The target is a cold-shock domain (CSD) protein from Alphaproteobacteria, a member of a family of small β-barrels known for binding single-stranded nucleic acids. The site in question spans several of its strands and the loops around them, and the binder is an antibody Fv.

Target sequence: MNGDIVWFSESGAYGFIRPLDGGPDIVFCARQSVTPDLGEVRVGLAVHYTVRRDDRGPIAHRIAPGHLDDDSL

Starting design: VH: EVKLVESGGGLVQPGGSLRLSCATSGFTLSKSNMAWVRQPPGKALEWLAFIISFDDEDTTDYSASVKGRFTISRDNSQSILYLQMNTLRAEDSATYYCARSANYVSWFSYWGQGTLVTVSA VL: QVLMTQTPLSLPVSLGDQASISCRSSQSLLDKYGYQFLEWYLQKPGQSPKLLIYKVSNRFSGVPDRFSGSGSGTDFTLKISRVEAEDLGVYYCFQFQTSQFTFGGGTKLEIK

Backbone model:
Amino acid sequence: MNGDIVWFSESGAYGFIRPLDGGPDIVFCARQSVTPDLGEVRVGLAVHYTVRRDDRGPIAHRIAPGHLDDDSL
Amino acid sequence: EVKLVESGGGLVQPGGSLRLSCATSGFTLSKSNMAWVRQPPGKALEWLAFIISFDDEDTTDYSASVKGRFTISRDNSQSILYLQMNTLRAEDSATYYCARSANYVSWFSYWGQGTLVTVSA
Amino acid sequence: QVLMTQTPLSLPVSLGDQASISCRSSQSLLDKYGYQFLEWYLQKPGQSPKLLIYKVSNRFSGVPDRFSGSGSGTDFTLKISRVEAEDLGVYYCFQFQTSQFTFGGGTKLEIK
């Protein structure tokens, strides 16, 4: 899935990705949900990611830099 | 059913210490977003601390009013959330609530009934 | 630190009236991506607070649709379309947009 990082907390505990498909924004853990390739989390960063669900709701995981081609989905 | 029950409140002298407990049930504490909030008698609510867990790693933060004096922690095997309060002052007198977030986009979805802390000489 | 100022401090109503409670923040809660972490809580006499509204306008599970939240930036409003006896108590707004989470001072909803 493709999206942009739109917010993250000052503590670095969590943030949100806005999906390109226009769905609801999805939470991520700034420390643990990102891949090593991402580097520093910043607002406006283009990413691709997977979605997992836990008992608190949907969460973005395996966050990596850049948007993928629609055919790669 | 989510249940939160605070205990450990009481009378303590200024400069003293107290540990509050919040017994939890009906959810997995190790995968939960938890907080402490207090309310001095007849006054507004005040957030104190949170603990957020992602894959069993905790991140904590504190209000400026208690940072360095209070510590939030949890014992996941016993399903107990703690607030360690050191160097207590008269202005720390309040009812202390533990709270749980139901999701990542809201905070205090569930509240305990509170435990009273009175700091006086 | 973001100050949350509620008005009025006390709001006397008759049952069945519409009630409107204001919350103002000392700085805008609107980021450039539209996030506003603004919540409303009700504390009934002798009880713990209950969450009513999150993200400005979303009702929490089990909250009646007579409660609605609105606003943006620095100005937020909670409305109750028909006040019932179980709605009486103190209402707090709350923000966690910044790292220092803050509540408003409260608005007491009470019978005339």

The structures and binding effects described here are computed estimates, and only experiments could confirm them. Residues are numbered sequentially along each chain, not by an antibody scheme. Each trial was compared with the baseline, the best design up to that point.

## Trial 1: Heavy-chain 32 and light-chain 35

Heavy-chain Ser32→Ala in CDR-H1 was paired with light-chain Tyr35→Phe in CDR-L1, each removing a hydroxyl. The starting design could not be placed reliably on the target, so neither residue had known contacts. The pair ranked lower. Its placement was also uncertain, leaving no structural explanation.

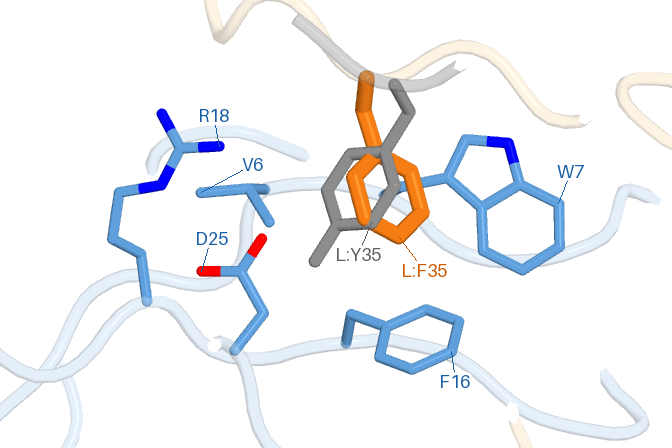
Light-chain Tyr35→Phe near target Trp7, Phe16 and Asp25, with the old side chain gray, the new one orange and target residues blue. Only one of the repeated predictions is pictured each time, with dashes for its possible hydrogen bonds; the discussion ignores those that don't recur across predictions.

## Trial 2: Heavy-chain 104 and light-chain 35

Light-chain Tyr35→Phe was next combined with heavy-chain Tyr104→Leu in CDR-H3, whose original contacts were equally unknown. Predicted affinity decreased. Again no dependable pose emerged, and the two mutations could not be judged separately.

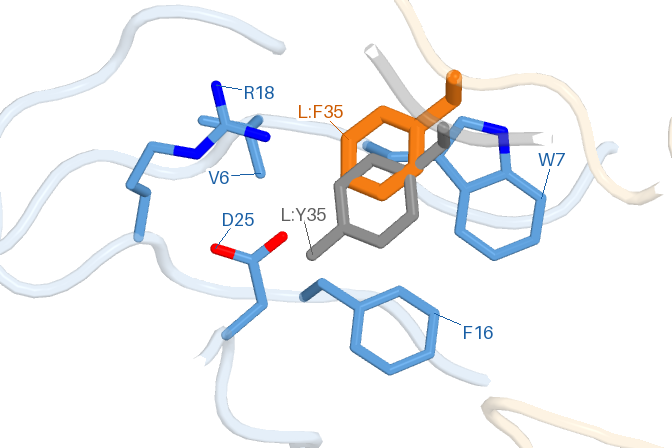
Light-chain Tyr35→Phe with target Val6, Trp7, Phe16, Arg18 and Asp25.

## Trial 3: Heavy-chain 104

Heavy-chain Tyr104→Trp put a larger ring at the same unplaced position. It was expected to enhance affinity and became the baseline. The model now settled into a credible pose, with the tryptophan against target Phe16, Val27 and Arg56. Its broad indole probably anchored the loop on this partly hydrophobic patch.

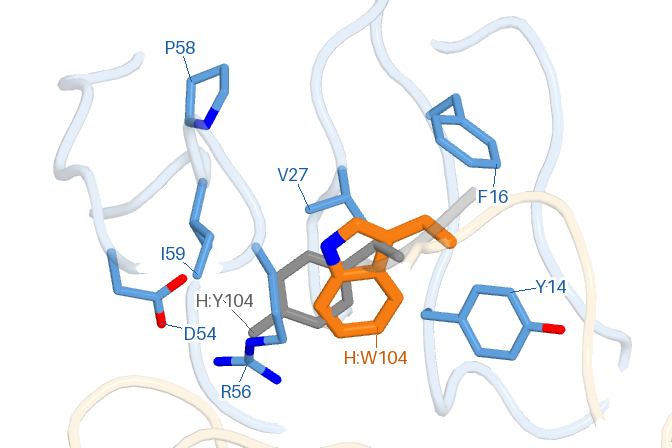
Heavy-chain Tyr104→Trp among target Tyr14, Phe16, Val27 and Arg56.

## Trial 4: Heavy-chain 53 and 105

Two heavy-chain mutations came together, Ser53→Thr in CDR-H2 and Val105→Tyr in CDR-H3. The serine's backbone had hydrogen-bonded to target Arg56, while the valine only grazed target Phe16. This design was predicted to bind better, and both mutations were kept.

Thr53 preserved the backbone bond, and Tyr105 rested against Phe16. Heavy-chain Trp104 and Trp107 gained hydrogen bonds to the target's Arg56 backbone and Tyr14, respectively. Fuller aromatic packing was a plausible cause, though neither mutation was tested alone.

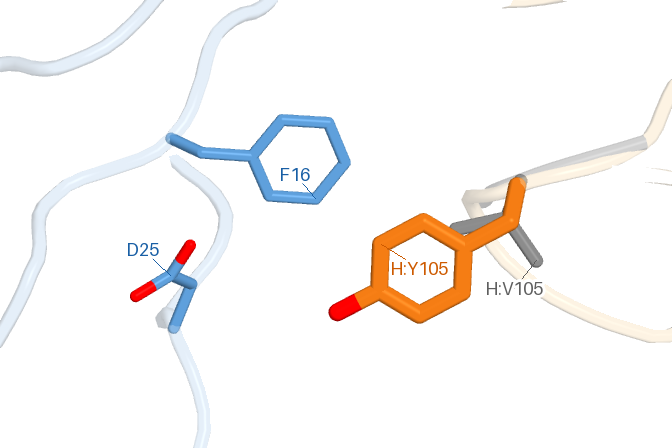
Heavy-chain Val105→Tyr beside target Phe16 and Asp25.

## Trial 5: Light-chain 96

Light-chain Phe96→Tyr added a hydroxyl to a CDR-L3 ring that lay against target Tyr14. The mutation was predicted to diminish binding. The new ring hardly reached Tyr14, and heavy-chain Asp61 lost its salt bridge to target Arg31. Despite some new contacts elsewhere, the hydroxyl seemed to disturb the fit.

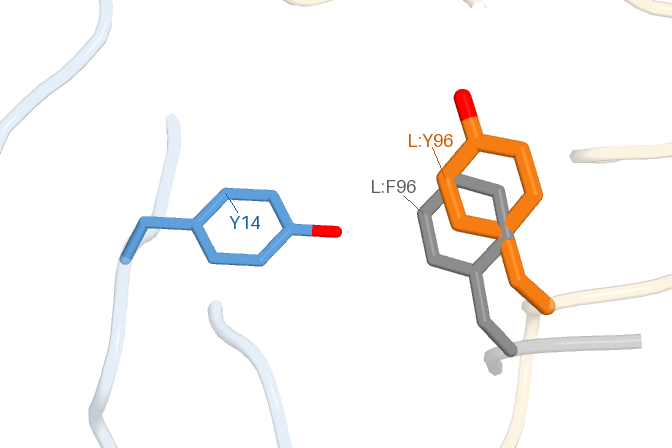
Light-chain Phe96→Tyr next to target Tyr14.

## Trial 6: Heavy-chain 31

Heavy-chain Lys31→Ser shortened a CDR-H1 residue whose backbone hydrogen-bonded to target Arg56. Predicted affinity increased, and the serine was carried forward. It retained that bond and added one to target Asp55. A short hydroxyl side chain probably reached the aspartate more readily than a long, flexible lysine.

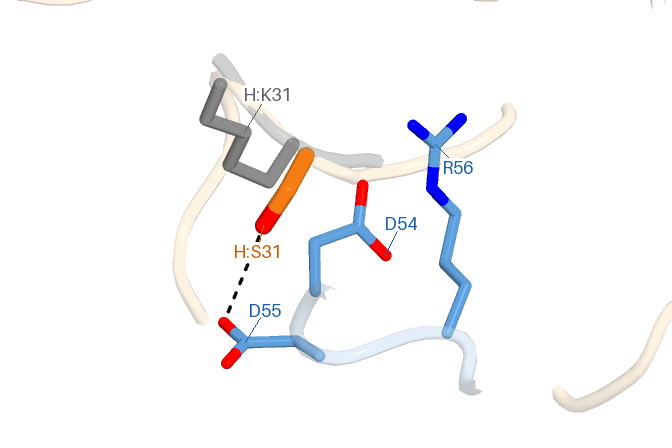
Heavy-chain Lys31→Ser by target Asp54, Asp55 and Arg56.

## Trial 7: Heavy-chain 105 and light-chain 99

Heavy-chain Tyr105→Phe accompanied light-chain Ser99→Asp in CDR-L3. The tyrosine had contacted target Phe16, and the serine had hydrogen-bonded to target Glu10. Together they were expected to reduce affinity.

Phe105 kept the ring contact. Asp99 bonded to the backbone of target Glu10 and Ser11, but brought its negative charge close to the glutamate's. This trial could not distinguish a cost of repulsion from a cost of losing the tyrosine hydroxyl.

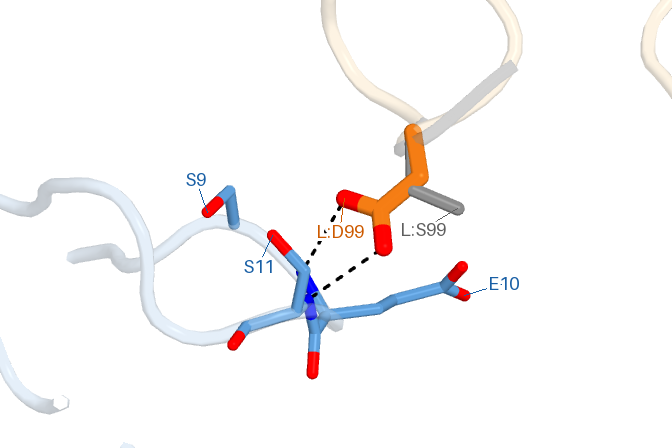
Light-chain Ser99→Asp with target Ser9, Glu10 and Ser11.

## Trial 8: Light-chain 35

Light-chain Tyr35→Phe was now tried alone. The tyrosine sat against target Trp7 and Phe16 and hydrogen-bonded to target Asp25. The variant was predicted to bind worse. Phenylalanine kept the packing and reached target Val6, but could not bond to Asp25, suggesting that the hydroxyl mattered. The salt bridge from heavy-chain Asp61 to target Arg31 also disappeared.

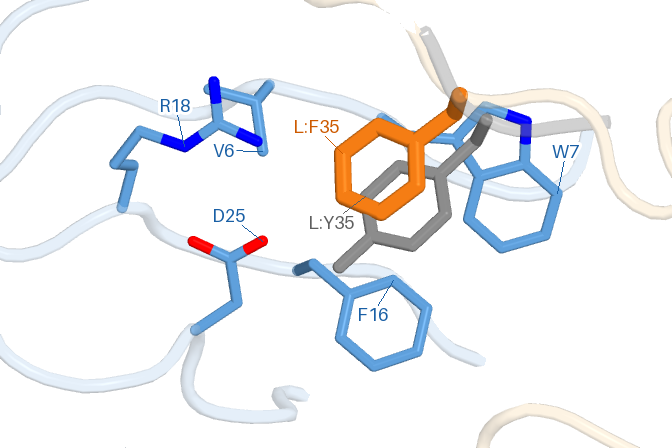
Light-chain Tyr35→Phe amid target Val6, Trp7, Phe16 and Asp25.

## Trial 9: Heavy-chain 53 and light-chain 31

Heavy-chain Thr53→Asp was joined by light-chain Asp31→Asn in CDR-L1. The threonine had a backbone bond to target Arg56, and the aspartate only brushed target Val6 and Trp7. The combination was predicted to boost binding and became the baseline.

Heavy-chain Asp53 kept the backbone bond and added a salt bridge to Arg56, although it sat near the like charge of target Asp54. Light-chain Asn31, whose amide can donate hydrogen bonds, bonded to the Val6 backbone. Either gain could have been responsible.

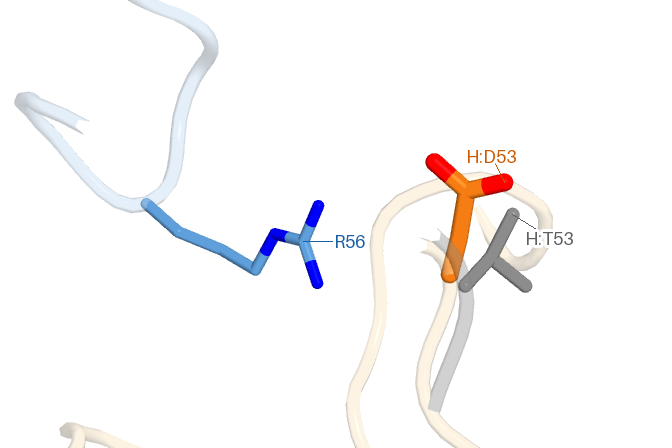
Heavy-chain Thr53→Asp beside target Arg56.

## Trial 10: Light-chain 31

Light-chain Asn31→Tyr replaced the amide bonded to the backbone of target Val6. The design ranked lower. The tyrosine leaned on target Trp7 and Val43, but the hydrogen bond was gone and light-chain Tyr35 lost touch with Trp7. The bulky ring may have crowded its neighbor.

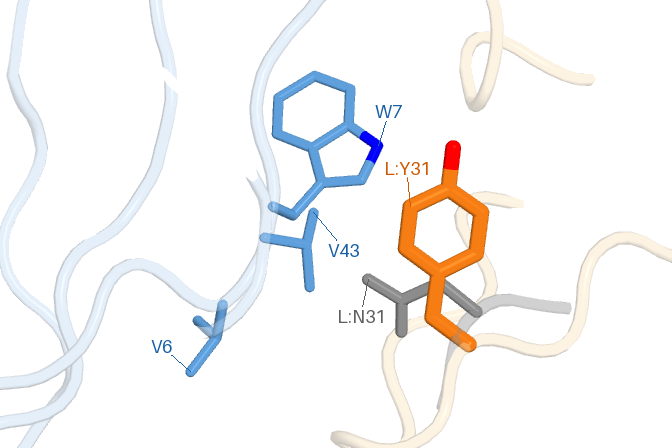
Light-chain Asn31→Tyr near target Val6, Trp7 and Val43.

## Trial 11: Heavy-chain 59 and 105

The heavy chain received Thr59→Asp in CDR-H2 and Tyr105→Gly. The threonine had touched target Ala13, Cys29 and Arg31 and hydrogen-bonded to Gln32, while the tyrosine covered target Phe16. Predicted affinity decreased sharply.

Asp59 formed a salt bridge with Arg31 but gave up Cys29 and Gln32, and Gly105 made no lasting contact. Heavy-chain Asp53 also lost its bridge to target Arg56. One new charge pair apparently could not offset these combined losses.

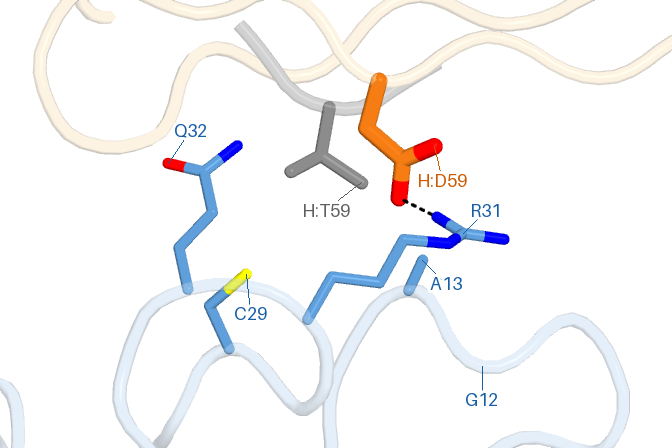
Heavy-chain Thr59→Asp with target Ala13, Cys29, Arg31 and Gln32.

## Trial 12: Heavy-chain 50 and 55

Heavy-chain Phe50→Glu and Asp55→Tyr both altered CDR-H2. The phenylalanine had packed against target Ala13 and Tyr14, and the aspartate had paired with target Arg52 and touched His61. The result was predicted to bind far worse.

Glu50 scarcely met the target. Tyr55 contacted target Ser33, His61 and the Ala60 backbone, but the salt bridge was lost, as were the hydrogen bonds that heavy-chain Trp104 and Trp107 had gained earlier. Each mutation removed a well-matched contact, so both may have contributed.

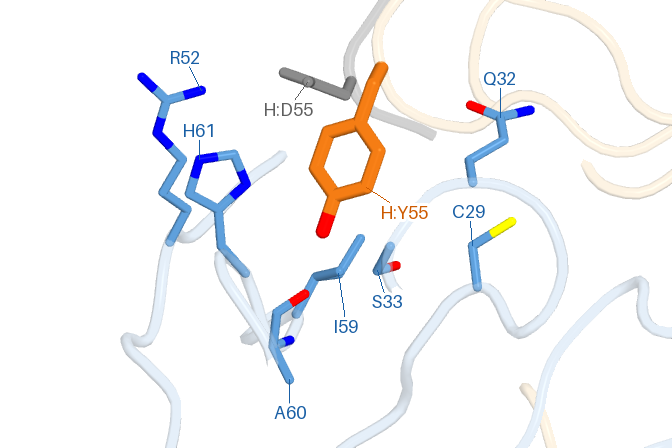
Heavy-chain Asp55→Tyr among target Ser33, Arg52, Ala60 and His61.

## Trial 13: Heavy-chain 31 and light-chain 33

Heavy-chain Ser31→Thr was combined with light-chain Tyr33→Leu in CDR-L1. The serine bonded to target Asp55 and Arg56, and the tyrosine lay against target Val6, Arg18 and Val43. Predicted affinity was essentially unchanged, so the baseline stayed.

Threonine preserved the serine's bonds. Leucine contacted target Val6, Trp7 and Phe16 and made a backbone bond to Arg18, while light-chain Tyr35 lost Phe16. This looked like an even exchange of contacts.

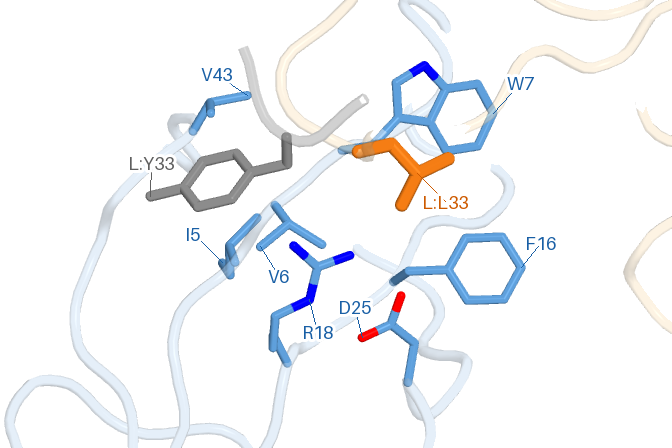
Light-chain Tyr33→Leu near target Val6, Trp7, Phe16, Arg18 and Val43.

## Trial 14: Light-chain 99

Light-chain Ser99→Asp returned by itself, replacing the serine bonded to target Glu10. It ranked about level with the baseline and was not kept. New bonds to the backbone of target Glu10 and Ser11 may have balanced the charge repulsion. That hinted that heavy-chain Tyr105→Phe had been the liability in trial 7, although the baseline had since changed.

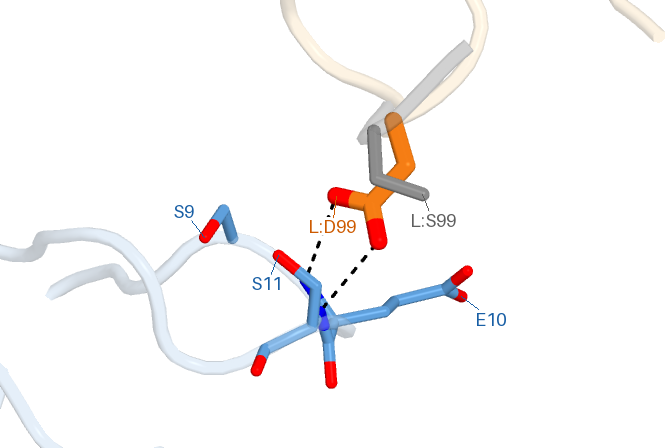
Light-chain Ser99→Asp alongside target Ser9, Glu10 and Ser11.

## Trial 15: Light-chain 35

Light-chain Tyr35→Arg replaced the ring that contacted target Val6, Trp7 and Phe16 and bonded to Asp25. It was expected to reduce affinity greatly. Arginine formed a salt bridge with Asp25, but left Val6 and Trp7 and approached the positive charge of target Arg18. Heavy-chain Ile52 and light-chain Phe96 also lost target Tyr14. Taken with the phenylalanine result, this suggested a need for both ring and hydroxyl.

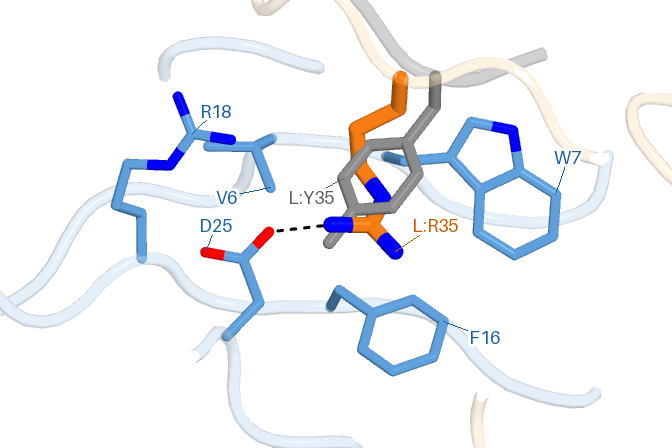
Light-chain Tyr35→Arg with target Trp7, Phe16, Arg18 and Asp25.

## Trial 16: Heavy-chain 31 and 54

Heavy-chain Ser31→Leu came with Phe54→His in CDR-H2. The serine bonded to target Asp55 and Arg56, and the phenylalanine nestled among target Tyr14, Val27, Phe28, Cys29 and Ile59. The pair was predicted to diminish binding.

Leu31 touched Asp55 but made neither hydrogen bond. His54 shifted toward target Gly12 and Ala13, keeping only Cys29 of its old partners. Lost polar bonds and lost hydrophobic packing were both plausible causes.

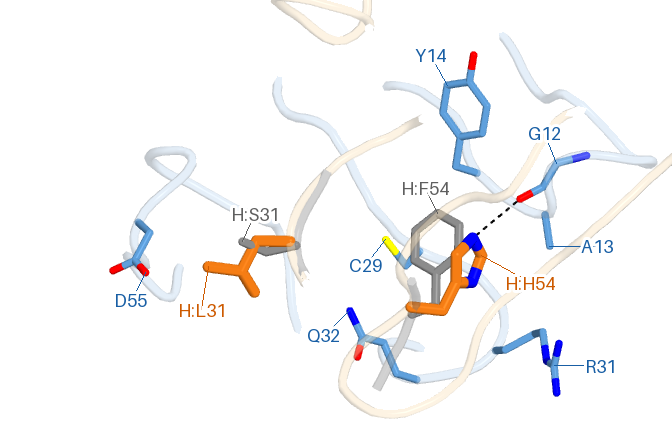
Heavy-chain Phe54→His and Ser31→Leu, with the old binder laid onto the new pose, near target Gly12, Ala13, Cys29 and Asp55.

## Trial 17: Heavy-chain 31 and 54 again

Heavy-chain Phe54→His was paired this time with Ser31→Gln, disturbing the same hydrophobic cluster and the same bonds to target Asp55 and Arg56. This design ranked far lower.

Gln31 kept the Arg56 bond but bonded to the backbone of Asp55. His54 turned toward target Gln32, Ser33 and His61, and heavy-chain Asp53 lost its bridge to Arg56. Histidine left the hydrophobic cluster in both trials, which suggested it was too polar there, though it was never tested alone.

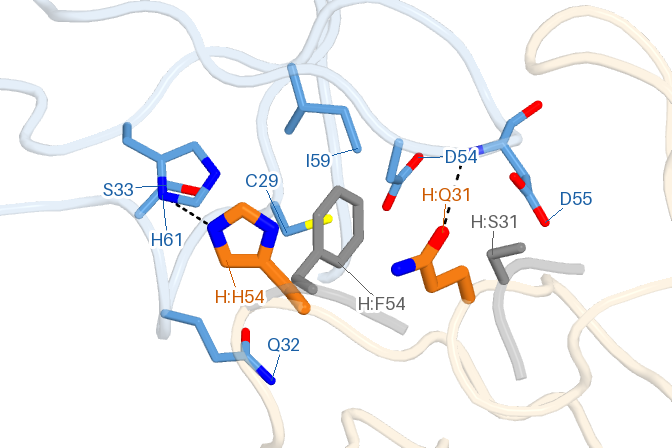
Heavy-chain Phe54→His and Ser31→Gln with target Cys29, Gln32, Ser33, Asp55 and His61.

## The resulting design

The best design was the one from trial 9, carrying heavy-chain Lys31→Ser, Ser53→Asp (by way of threonine), Tyr104→Trp and Val105→Tyr, plus light-chain Asp31→Asn. It ranked far higher than the start, and its interface was modelled with confidence.

Final design: VH: EVKLVESGGGLVQPGGSLRLSCATSGFTLSSSNMAWVRQPPGKALEWLAFIIDFDDEDTTDYSASVKGRFTISRDNSQSILYLQMNTLRAEDSATYYCARSANWYSWFSYWGQGTLVTVSA VL: QVLMTQTPLSLPVSLGDQASISCRSSQSLLNKYGYQFLEWYLQKPGQSPKLLIYKVSNRFSGVPDRFSGSGSGTDFTLKISRVEAEDLGVYYCFQFQTSQFTFGGGTKLEIK

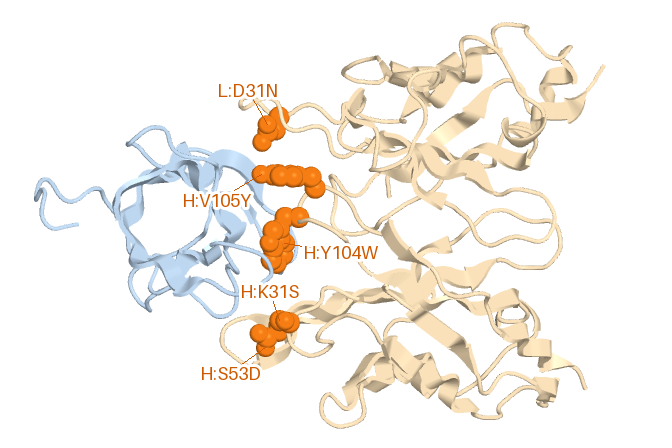
The final complex, with the target pale blue, the binder pale orange and the side chains that differ from the start as orange spheres.

## What the target wants

The predictions favor aromatic cover for the target's exposed Trp7, Tyr14, Phe16 and Val27. Heavy-chain Trp104, light-chain Tyr35 with its hydroxyl on target Asp25, and light-chain Phe96 had support from single mutations. Heavy-chain Phe50, Phe54 and Tyr105 also appeared important, on evidence from paired mutations.

Around that core, the predictions favor short polar side chains. These were serine, or perhaps threonine, at heavy-chain 31 for target Asp55, and asparagine at light-chain 31 for the target's Val6 backbone. Heavy-chain aspartates at 53, 55 and 61 met target Arg56, Arg52 and Arg31, respectively, and heavy-chain Thr59 bonded to target Gln32. Light-chain 33 and 99 seemed more tolerant.

The changes to avoid are replacing core rings with charged, more polar or tiny residues, and adding bulk at light-chain 31. A new salt bridge did not rescue predicted affinity in designs that also gave up aromatic packing.